Scientist: We have a small three-helix binder of 79 residues and a target, a MerR-family transcriptional regulator from Actinomycetes, possibly only one domain of it. Here are the two chains.
Target sequence: MPSATLNSDIDVRVKGEGGRVRIGEVARLSGLSVRQVRYYTDTGLLAADRLPNGYRDYAAGSAGRARRIHALFAVGLRLSDVRRLTPCIARDSTAMCPSARRALERQVEDLQRRIDRLKEAQEVILDRLEAR
Starting binder, the first parent sequence: MTDRKLSDFSPEEQALLRELAAAFEVARKLPGSQVVLWNVYESWYENNGVSDAVDDYAHDMMVRAVEEADAEAEAADEQ

Structure prediction before any mutation:
């Protein structure tokens, strides 16, 4: 037999490893880049085990967790905010925990303050144009 | 985190990493610094075609810069 064993044989053996995945699979399943998944890992938001060969091993469900982390950063939350939400992010539920609600409410208030400042600047310009 | 030191890199690689460090010093002072730091790092990476070892080092620099900026912002909020 000049060729290697079939993938089906390898798949049976890997199946017994409890569904662990590599960073590339986490990125593919989450729709994020490897560098984004690595960032979440290095900042402690996404758990990974360091294997003896130097690769990182992620639990099943890590892609869902990575997507939730990404969504929080996308709305402007800081690293410390997202860290406080780590227990909520670990849940496999769509229910919003109290910590996540509070963080999002703070972000809404911050966004409103920024809108008010931009509106004030707009009013100053309009007043100058009307006076002249 | 990389276990390499800056002195492990070539003079050209060190210069690229020093330019990135200088950019991070400016970026960490801006509103929304975590997003700004990430965008600075990603633009630098895309524009310079660096090796994996250099990128590993730069990524660690970015993570540290984000953590420092976040700690400063958190301390300011609690006052």
């Amino acid at each position: 037999m000049p060729s290697a064993t079939l993938n089906s044989d390898i798949d049976v053996r890997v199946k017994g490893e409890g569904g662990r995945v590599r960073i590339g699979e986490v990125a593919r399943l989450s729709g994020l880049s490897v560098r984004q998944v690595r960032y979440y890992t290095d900042t402690g938001l996404l758990a990974a085990d360091r294997l003896p060969n130097g690769y990182r091993d992620y639990a099943a469900g890590s892609a869902g967790r990575a997507r939730r982390i990404h969504a929080l950063f996308a709305v402007g939350l800081r690293l410390s905010d997202v860290r406080r939400l780590t227990p909520c992010i670990a849940r496999d539920s769509t229910a919003m925990c109290p910590s996540a609600r509070r963080a999002l409410e703070r972000q809404v208030e911050d966004l409103q303050r920024r809108i008010d400042r931009l509106k004030e600047a707009q009013e100053v310009i309009l007043d100058r144009l009307e006076a002249r | 985190m990389t276990d390499r030191k800056l002195s492990d890199f070539s003079p050209e690689e060190q210069a690229l990493l020093r330019e990135l460090a200088a950019a991070f010093e400016v970026a960490r002072k801006l509103p929304g610094s975590q997003v700004v730091l990430w965008n600075v790092y990603e633009s630098w990476y895309e524009n310079n075609g660096v090796s994996d070892a250099v990128d590993d080092y730069a990524h660690d620099m970015m993570v540290r810069a984000v953590e420092e900026a976040d700690a400063e912002a958190e301390a300011a909020d609690e006052q």
Where do they meet?

Colleague: Binder helices 2 and 3 cover a mostly helical face of the target. That face is rich in arginine: Arg35, Arg38, Arg78 and Arg84. Between the arginines lie Tyr39, Phe73 and Leu79, with Ser80 and the acidic Asp42 close by. In the starting model, binder Trp38 and Met62 touch Tyr39, Asp55 and Asp56 pair with Arg38, Asp70 hydrogen-bonds to Ser80, and Glu74 and Asp77 pair with Arg84 and Arg78. All of this, structures and effects alike, is computed from models of the interface; none of it is measured.

Scientist: How would valine 35 to glutamine, on helix 2, change the interaction with the target?

Colleague: It is predicted to strengthen it, so glutamine 35 joins the parent sequence. Neither side chain holds a steady contact with the target. The one change is next door, where binder Gln34 now also touches target Arg78. Perhaps a polar residue simply suits this spot better than valine, but the contacts don't settle it.

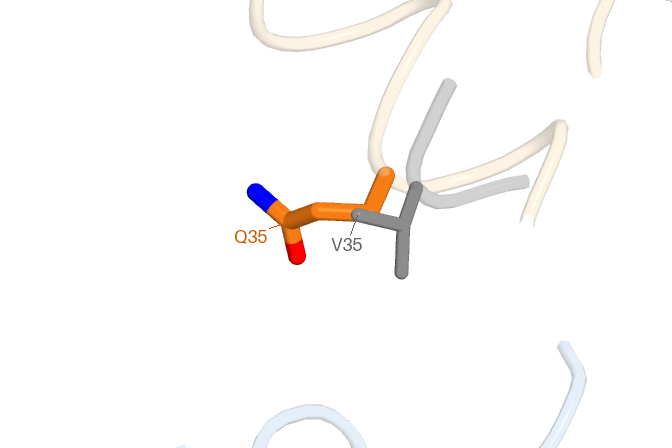
Valine 35 to glutamine in the binder, with the old side chain gray and the new one orange; no target residue is close enough to be drawn. Here and below, any dashes link polar atoms that lie close in one sampled model; the discussion ignores those that don't recur across predictions.

Scientist: Good or bad for binding: valine 63 to alanine together with aspartate 70 to tyrosine, both on helix 3?

Colleague: Bad, and by a large margin in the prediction, so the parent sequence stays. Val63 was resting against target Thr43, while Asp70 touched Leu79 and Ser80 and hydrogen-bonded to Ser80's side chain and backbone. Neither replacement settles into a reliable position. Tyrosine is probably too bulky for the place of a small acid, though this mutant can't separate the two edits.

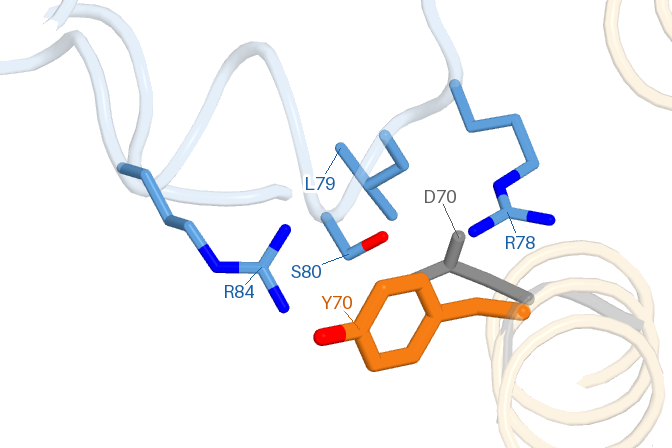
Aspartate 70 to tyrosine, laid onto the earlier design's pose, with target Arg78, Leu79, Ser80 and Arg84.

Scientist: Evaluate glutamate 67 to aspartate, on helix 3: better binder, worse binder, or equivalent?

Colleague: Worse binder, by prediction, and it is not kept. Glu67 forms a salt bridge with target Arg83. Aspartate has the same charge on a shorter side chain, which probably reaches the arginine less well; the model gives it no dependable placement.

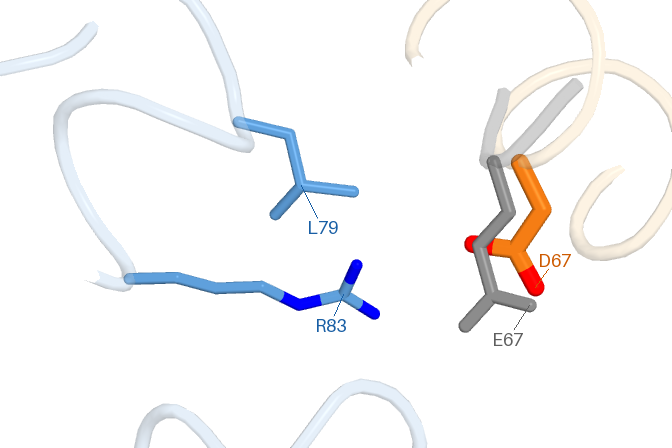
Glutamate 67 to aspartate, with target Leu79 and Arg83.

Scientist: Would histidine 59 to tyrosine plus glutamate 74 to alanine, both on helix 3, help or hurt the interaction with the target?

Colleague: Neither, really; the mutant is predicted to match the parent sequence, which stays. His59 touched target Arg38, Tyr39 and Asp42 and hydrogen-bonded to Asp42. Tyr59 keeps Tyr39 and that hydrogen bond. Ala74 gives up the salt bridge with Arg84 and has only a slight contact with Arg78. A gain from one edit may be offsetting a loss from the other, but the pair can't show that.

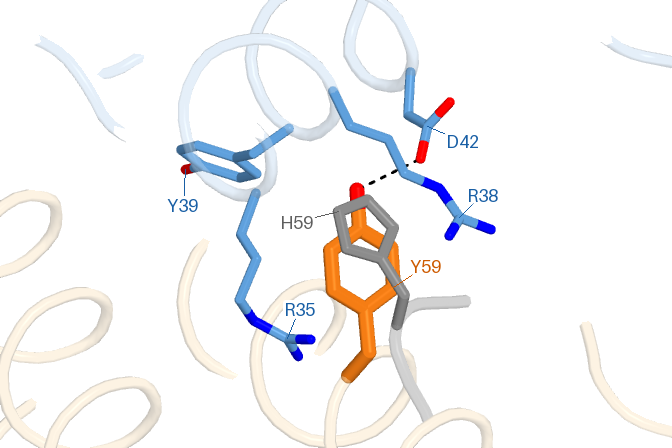
Histidine 59 to tyrosine, with target Arg35, Arg38, Tyr39 and Asp42.

Scientist: Back to position 70. How would aspartate 70 to glutamine change the interaction with the target?

Colleague: It is predicted to weaken it greatly, and the edit is dropped. This time the edit stands alone, so the loss belongs to position 70. Asp70's contacts with Leu79 and Ser80 are no longer reliably modelled. Glutamine is polar too, but longer and uncharged, so polarity alone seems not to be enough here.

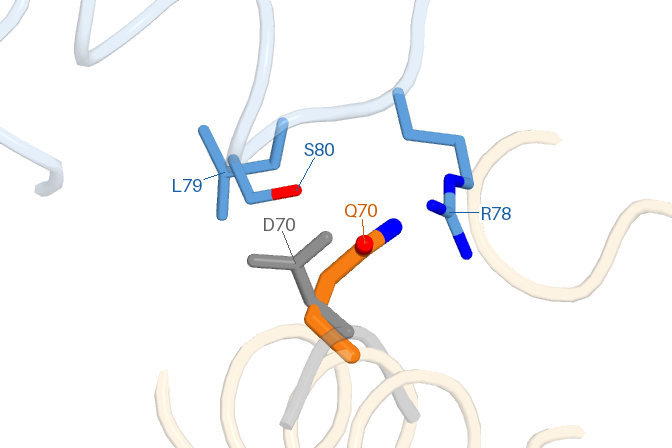
Aspartate 70 to glutamine, with target Arg78, Leu79 and Ser80.

Scientist: Good or bad for binding: glutamate 67 to glutamine with glutamate 74 to isoleucine?

Colleague: Neither good nor bad, by prediction, so the parent sequence is unchanged. Two salt bridges go, Glu67 with Arg83 and Glu74 with Arg84. Gln67 makes only faint contact with Asp42 and Thr43, while Ile74 lies against Ser80 and binder Val63 now touches Asp42. The new contacts may make up for the lost charge pairs.

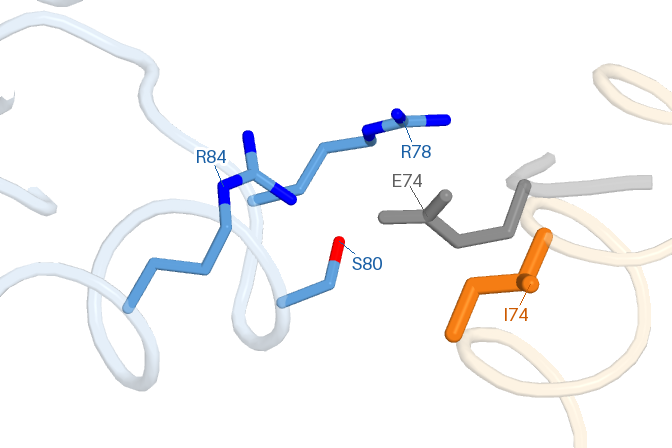
Glutamate 74 to isoleucine, with target Arg78, Ser80 and Arg84.

Scientist: Evaluate glutamate 74 to aspartate: better binder, worse binder, or equivalent?

Colleague: Worse binder, the model predicts, and it is set aside. The charge remains, but the shorter side chain has no dependable position near Arg84. Losing that salt bridge can't be the whole story, because the alanine and isoleucine mutants lost it too and came out even, each with a second edit present.

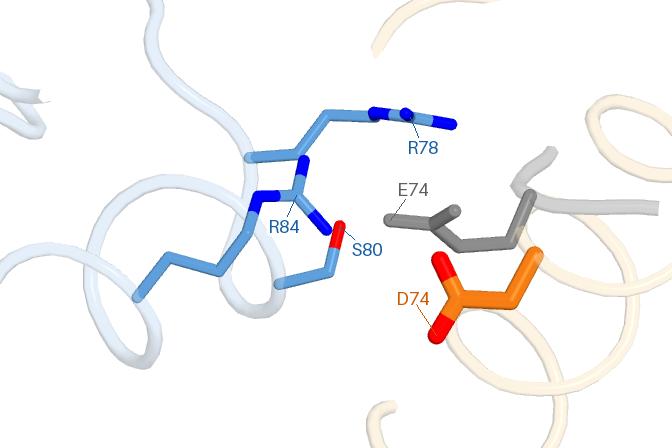
Glutamate 74 to aspartate, with target Arg78, Ser80 and Arg84.

Scientist: Would glutamate 74 to serine help or hurt the interaction with the target?

Colleague: Hurt, by prediction, so glutamate stays. Ser74 has only slight contact with Arg78 and Ser80 in place of the salt bridge with Arg84, and Gln34 lets go of Arg78. A small, neutral side chain probably offers this arginine-rich edge too little.

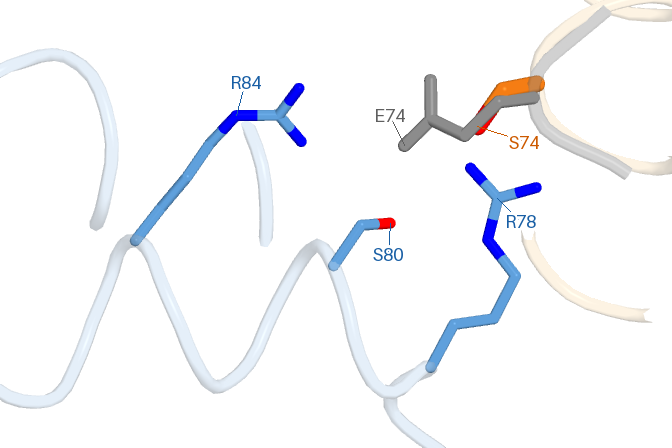
Glutamate 74 to serine, with target Arg78, Ser80 and Arg84.

Scientist: How would histidine 59 to tyrosine, now paired with methionine 62 to phenylalanine, change the interaction with the target?

Colleague: It is predicted to strengthen it, and both edits enter the parent sequence. Tyr59 touches Tyr39 and hydrogen-bonds to Asp42, and Phe62 rests against Tyr39, as Met62 did. Binder Tyr41 gains a hydrogen bond to Arg35, while Gln34 loses contacts with Arg78 and Leu79. The added aromatic rings may suit Tyr39, but the credit can't be divided between them.

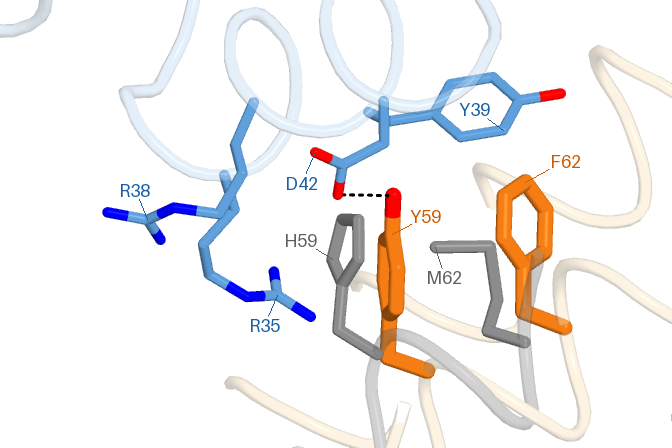
Histidine 59 to tyrosine and methionine 62 to phenylalanine, with target Arg35, Arg38, Tyr39 and Asp42.

Scientist: Good or bad for binding: tyrosine 41 to tryptophan, on helix 2, with alanine 73 to glutamine, on helix 3?

Colleague: Bad, by prediction, and neither is kept. Trp41 still lies against Arg35 but loses tyrosine's hydrogen bond to it. Gln73 still touches Arg78, but the hydrogen bond from the binder's backbone there is gone. A new salt bridge from Asp56 to Arg38 evidently doesn't make up for these losses.

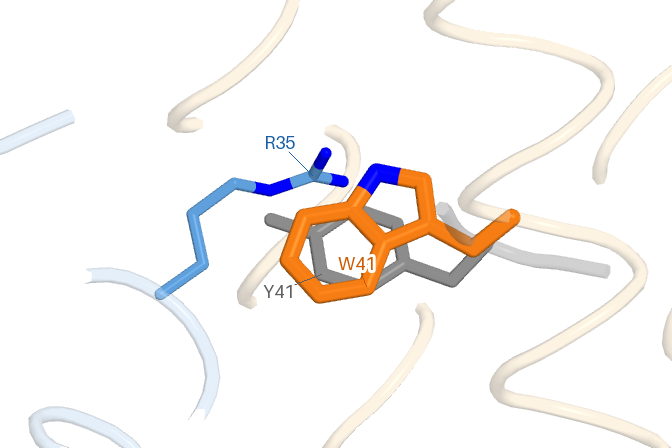
Tyrosine 41 to tryptophan, with target Arg35.

Scientist: Evaluate tyrosine 41 to arginine with phenylalanine 62 to tryptophan: better binder, worse binder, or equivalent?

Colleague: Worse binder, with a large predicted drop, so the parent sequence holds. Arg41 sits near target Arg35, and like charges repel, which probably contributes. Trp38, Glu42 and Tyr45 all lose their contacts with Arg35, though Asp56 and Tyr59 pick it up. Trp62 still touches Tyr39, so its share of the harm is unclear.

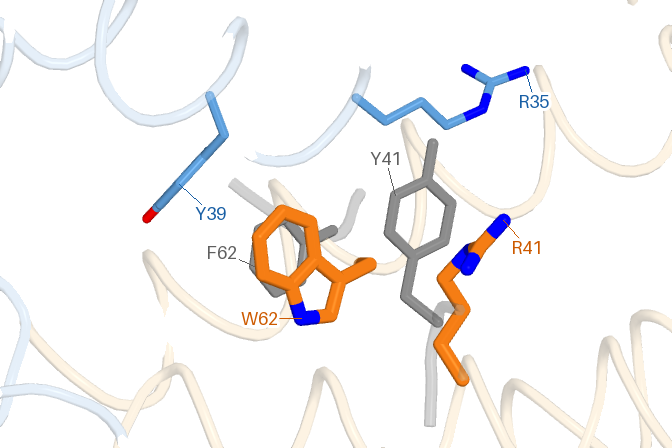
Tyrosine 41 to arginine and phenylalanine 62 to tryptophan, with target Arg35 and Tyr39.

Scientist: Would alanine 23 to arginine, on helix 1, help or hurt the interaction with the target?

Colleague: Help, the model predicts, and arginine 23 is carried forward. Yet neither alanine nor arginine has a steady contact with the target, and no other contact changes. The contacts don't explain this gain.

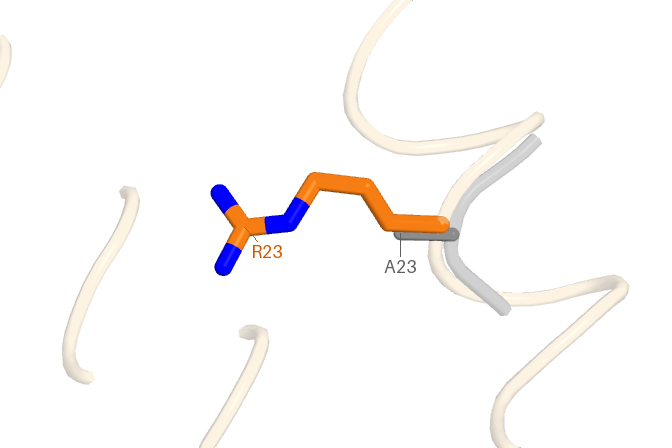
Alanine 23 to arginine; no target residue is close enough to be drawn.

Scientist: How would tryptophan 38 to methionine with serine 43 to glutamate, both on helix 2, change the interaction with the target?

Colleague: It is predicted to strengthen it, and both edits join the parent sequence. Trp38 lay against Arg35 and Gln36; Met38 lies against Gln36 and Tyr39. Position 43 has no steady contact either way. Nearby, Gln34 reaches Tyr39, Glu42 hydrogen-bonds to Ser33, and Tyr59 hydrogen-bonds to Tyr39's backbone, while Tyr41 and Asp55 lose polar contacts with Arg35. Slimmer methionine may let the neighbors settle better around Tyr39, but the edits came together.

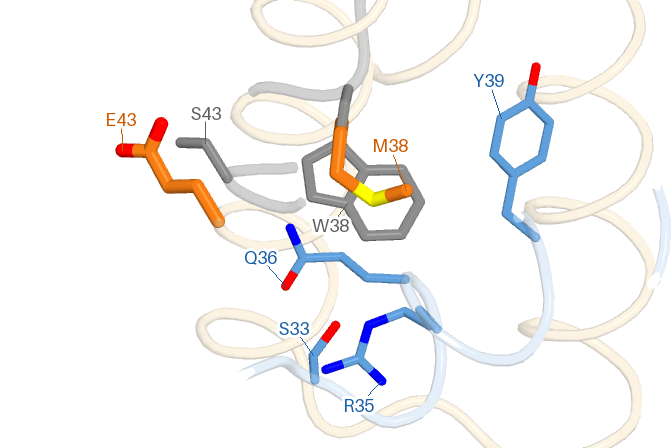
Tryptophan 38 to methionine and serine 43 to glutamate, with target Ser33, Arg35, Gln36 and Tyr39.

Scientist: Good or bad for binding: glutamate 46 to glutamine, on helix 2, with valine 66 to phenylalanine, on helix 3?

Colleague: Bad, and strongly so in the prediction; neither is kept. Gln46 loses the salt bridge with Arg35. Phe66 keeps Tyr39 but trades Leu79 for Phe73, while Gln34 loses both Tyr39 and Phe73, and Asp70 no longer rests against Ser80. The larger ring may be crowding its neighbors, though the edits can't be separated.

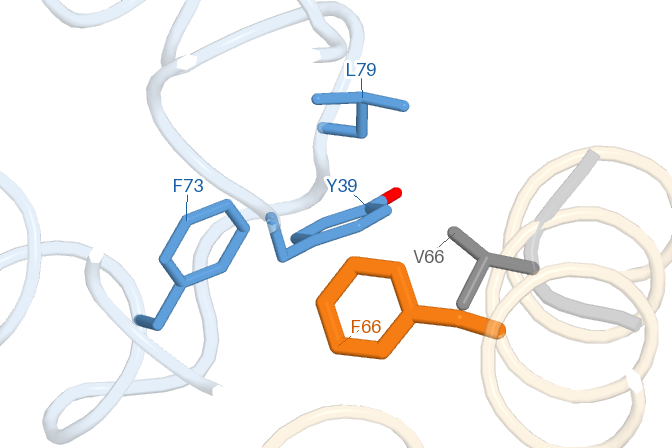
Valine 66 to phenylalanine, with target Tyr39, Phe73 and Leu79.

Scientist: Evaluate tyrosine 59 to lysine: better binder, worse binder, or equivalent?

Colleague: Worse binder, by a large predicted margin, so tyrosine stays. Tyr59 touches Arg38 and Tyr39, and hydrogen-bonds to their backbones and to Asp42. Lys59 keeps only Asp42, through a salt bridge, and Asp56 loses its own bridge with Arg38. One charge pair probably can't replace what the aromatic, polar side chain was doing.

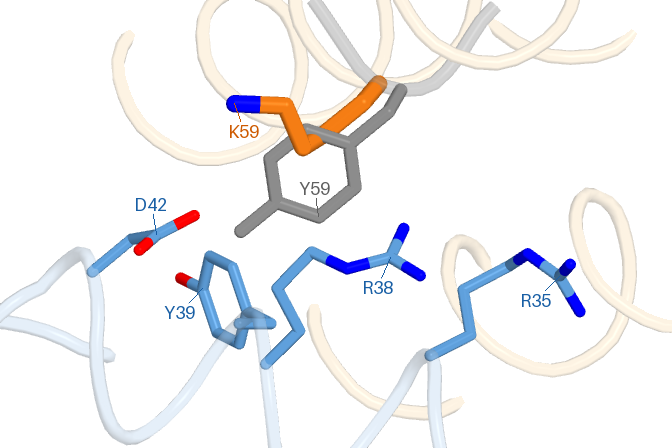
Tyrosine 59 to lysine, with target Arg35, Arg38, Tyr39 and Asp42.

Scientist: Would glutamate 46 to aspartate help or hurt the interaction with the target?

Colleague: Neither, really; the prediction is about even, and the parent sequence keeps glutamate. The shorter acid makes only slight contact with Arg35, where glutamate forms a salt bridge. Binder Pro31 gains a contact with Arg114, which may compensate.

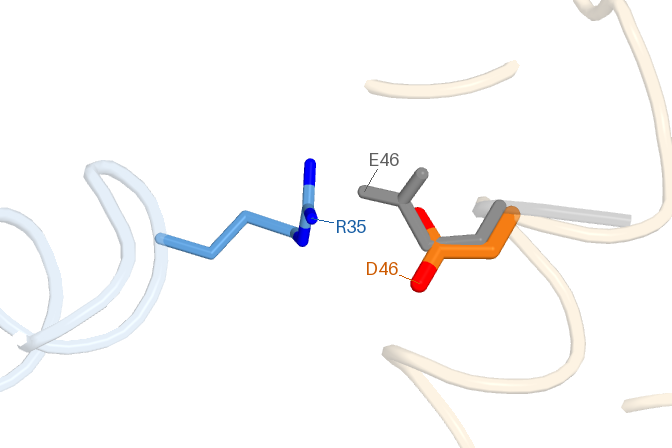
Glutamate 46 to aspartate, with target Arg35.

Scientist: So which design stands at the end?

Colleague: The one carrying glutamine 35, tyrosine 59, phenylalanine 62, arginine 23, methionine 38 and glutamate 43. It is predicted to be far better than the start, with a confidently modelled interface.
Final binder: MTDRKLSDFSPEEQALLRELAARFEVARKLPGSQQVLMNVYEEWYENNGVSDAVDDYAYDMFVRAVEEADAEAEAADEQ

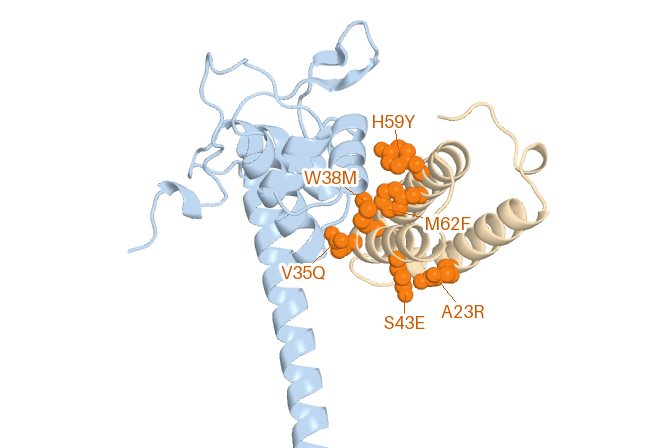
The whole final complex, with the target pale blue, the binder pale orange and the side chains that differ from the start as orange spheres.

Scientist: What does this target want from a binder?

Colleague: The predictions favor three things. First, a compact acid at 70, beside Leu79 and Ser80: glutamine alone fails badly there, and tyrosine fails in a pair. Second, side chains that fit around Tyr39: tyrosine at 59, where lysine does badly, with phenylalanine at 62, methionine at 38 and valine at 66 as the modelled partners. Those three were only tested alongside other edits, so they are less certain. Third, acids facing the arginines. Glutamate is favored over aspartate at 67 and 74, yet at 46 the two come out even. Position 74 is also less strict than it looks, since alanine and isoleucine broke even in pairs, while serine alone did worse.

Scientist: And what should a designer avoid?

Colleague: The predictions disfavor bulk or lost charge at 70 and lysine at 59. They also caution against arginine at 41, close to target Arg35, where tyrosine is the safer choice, though both replacements tried there came with a second edit. Finally, glutamine 35 and arginine 23 are predicted to help without touching the target, so contacts alone don't tell the whole story.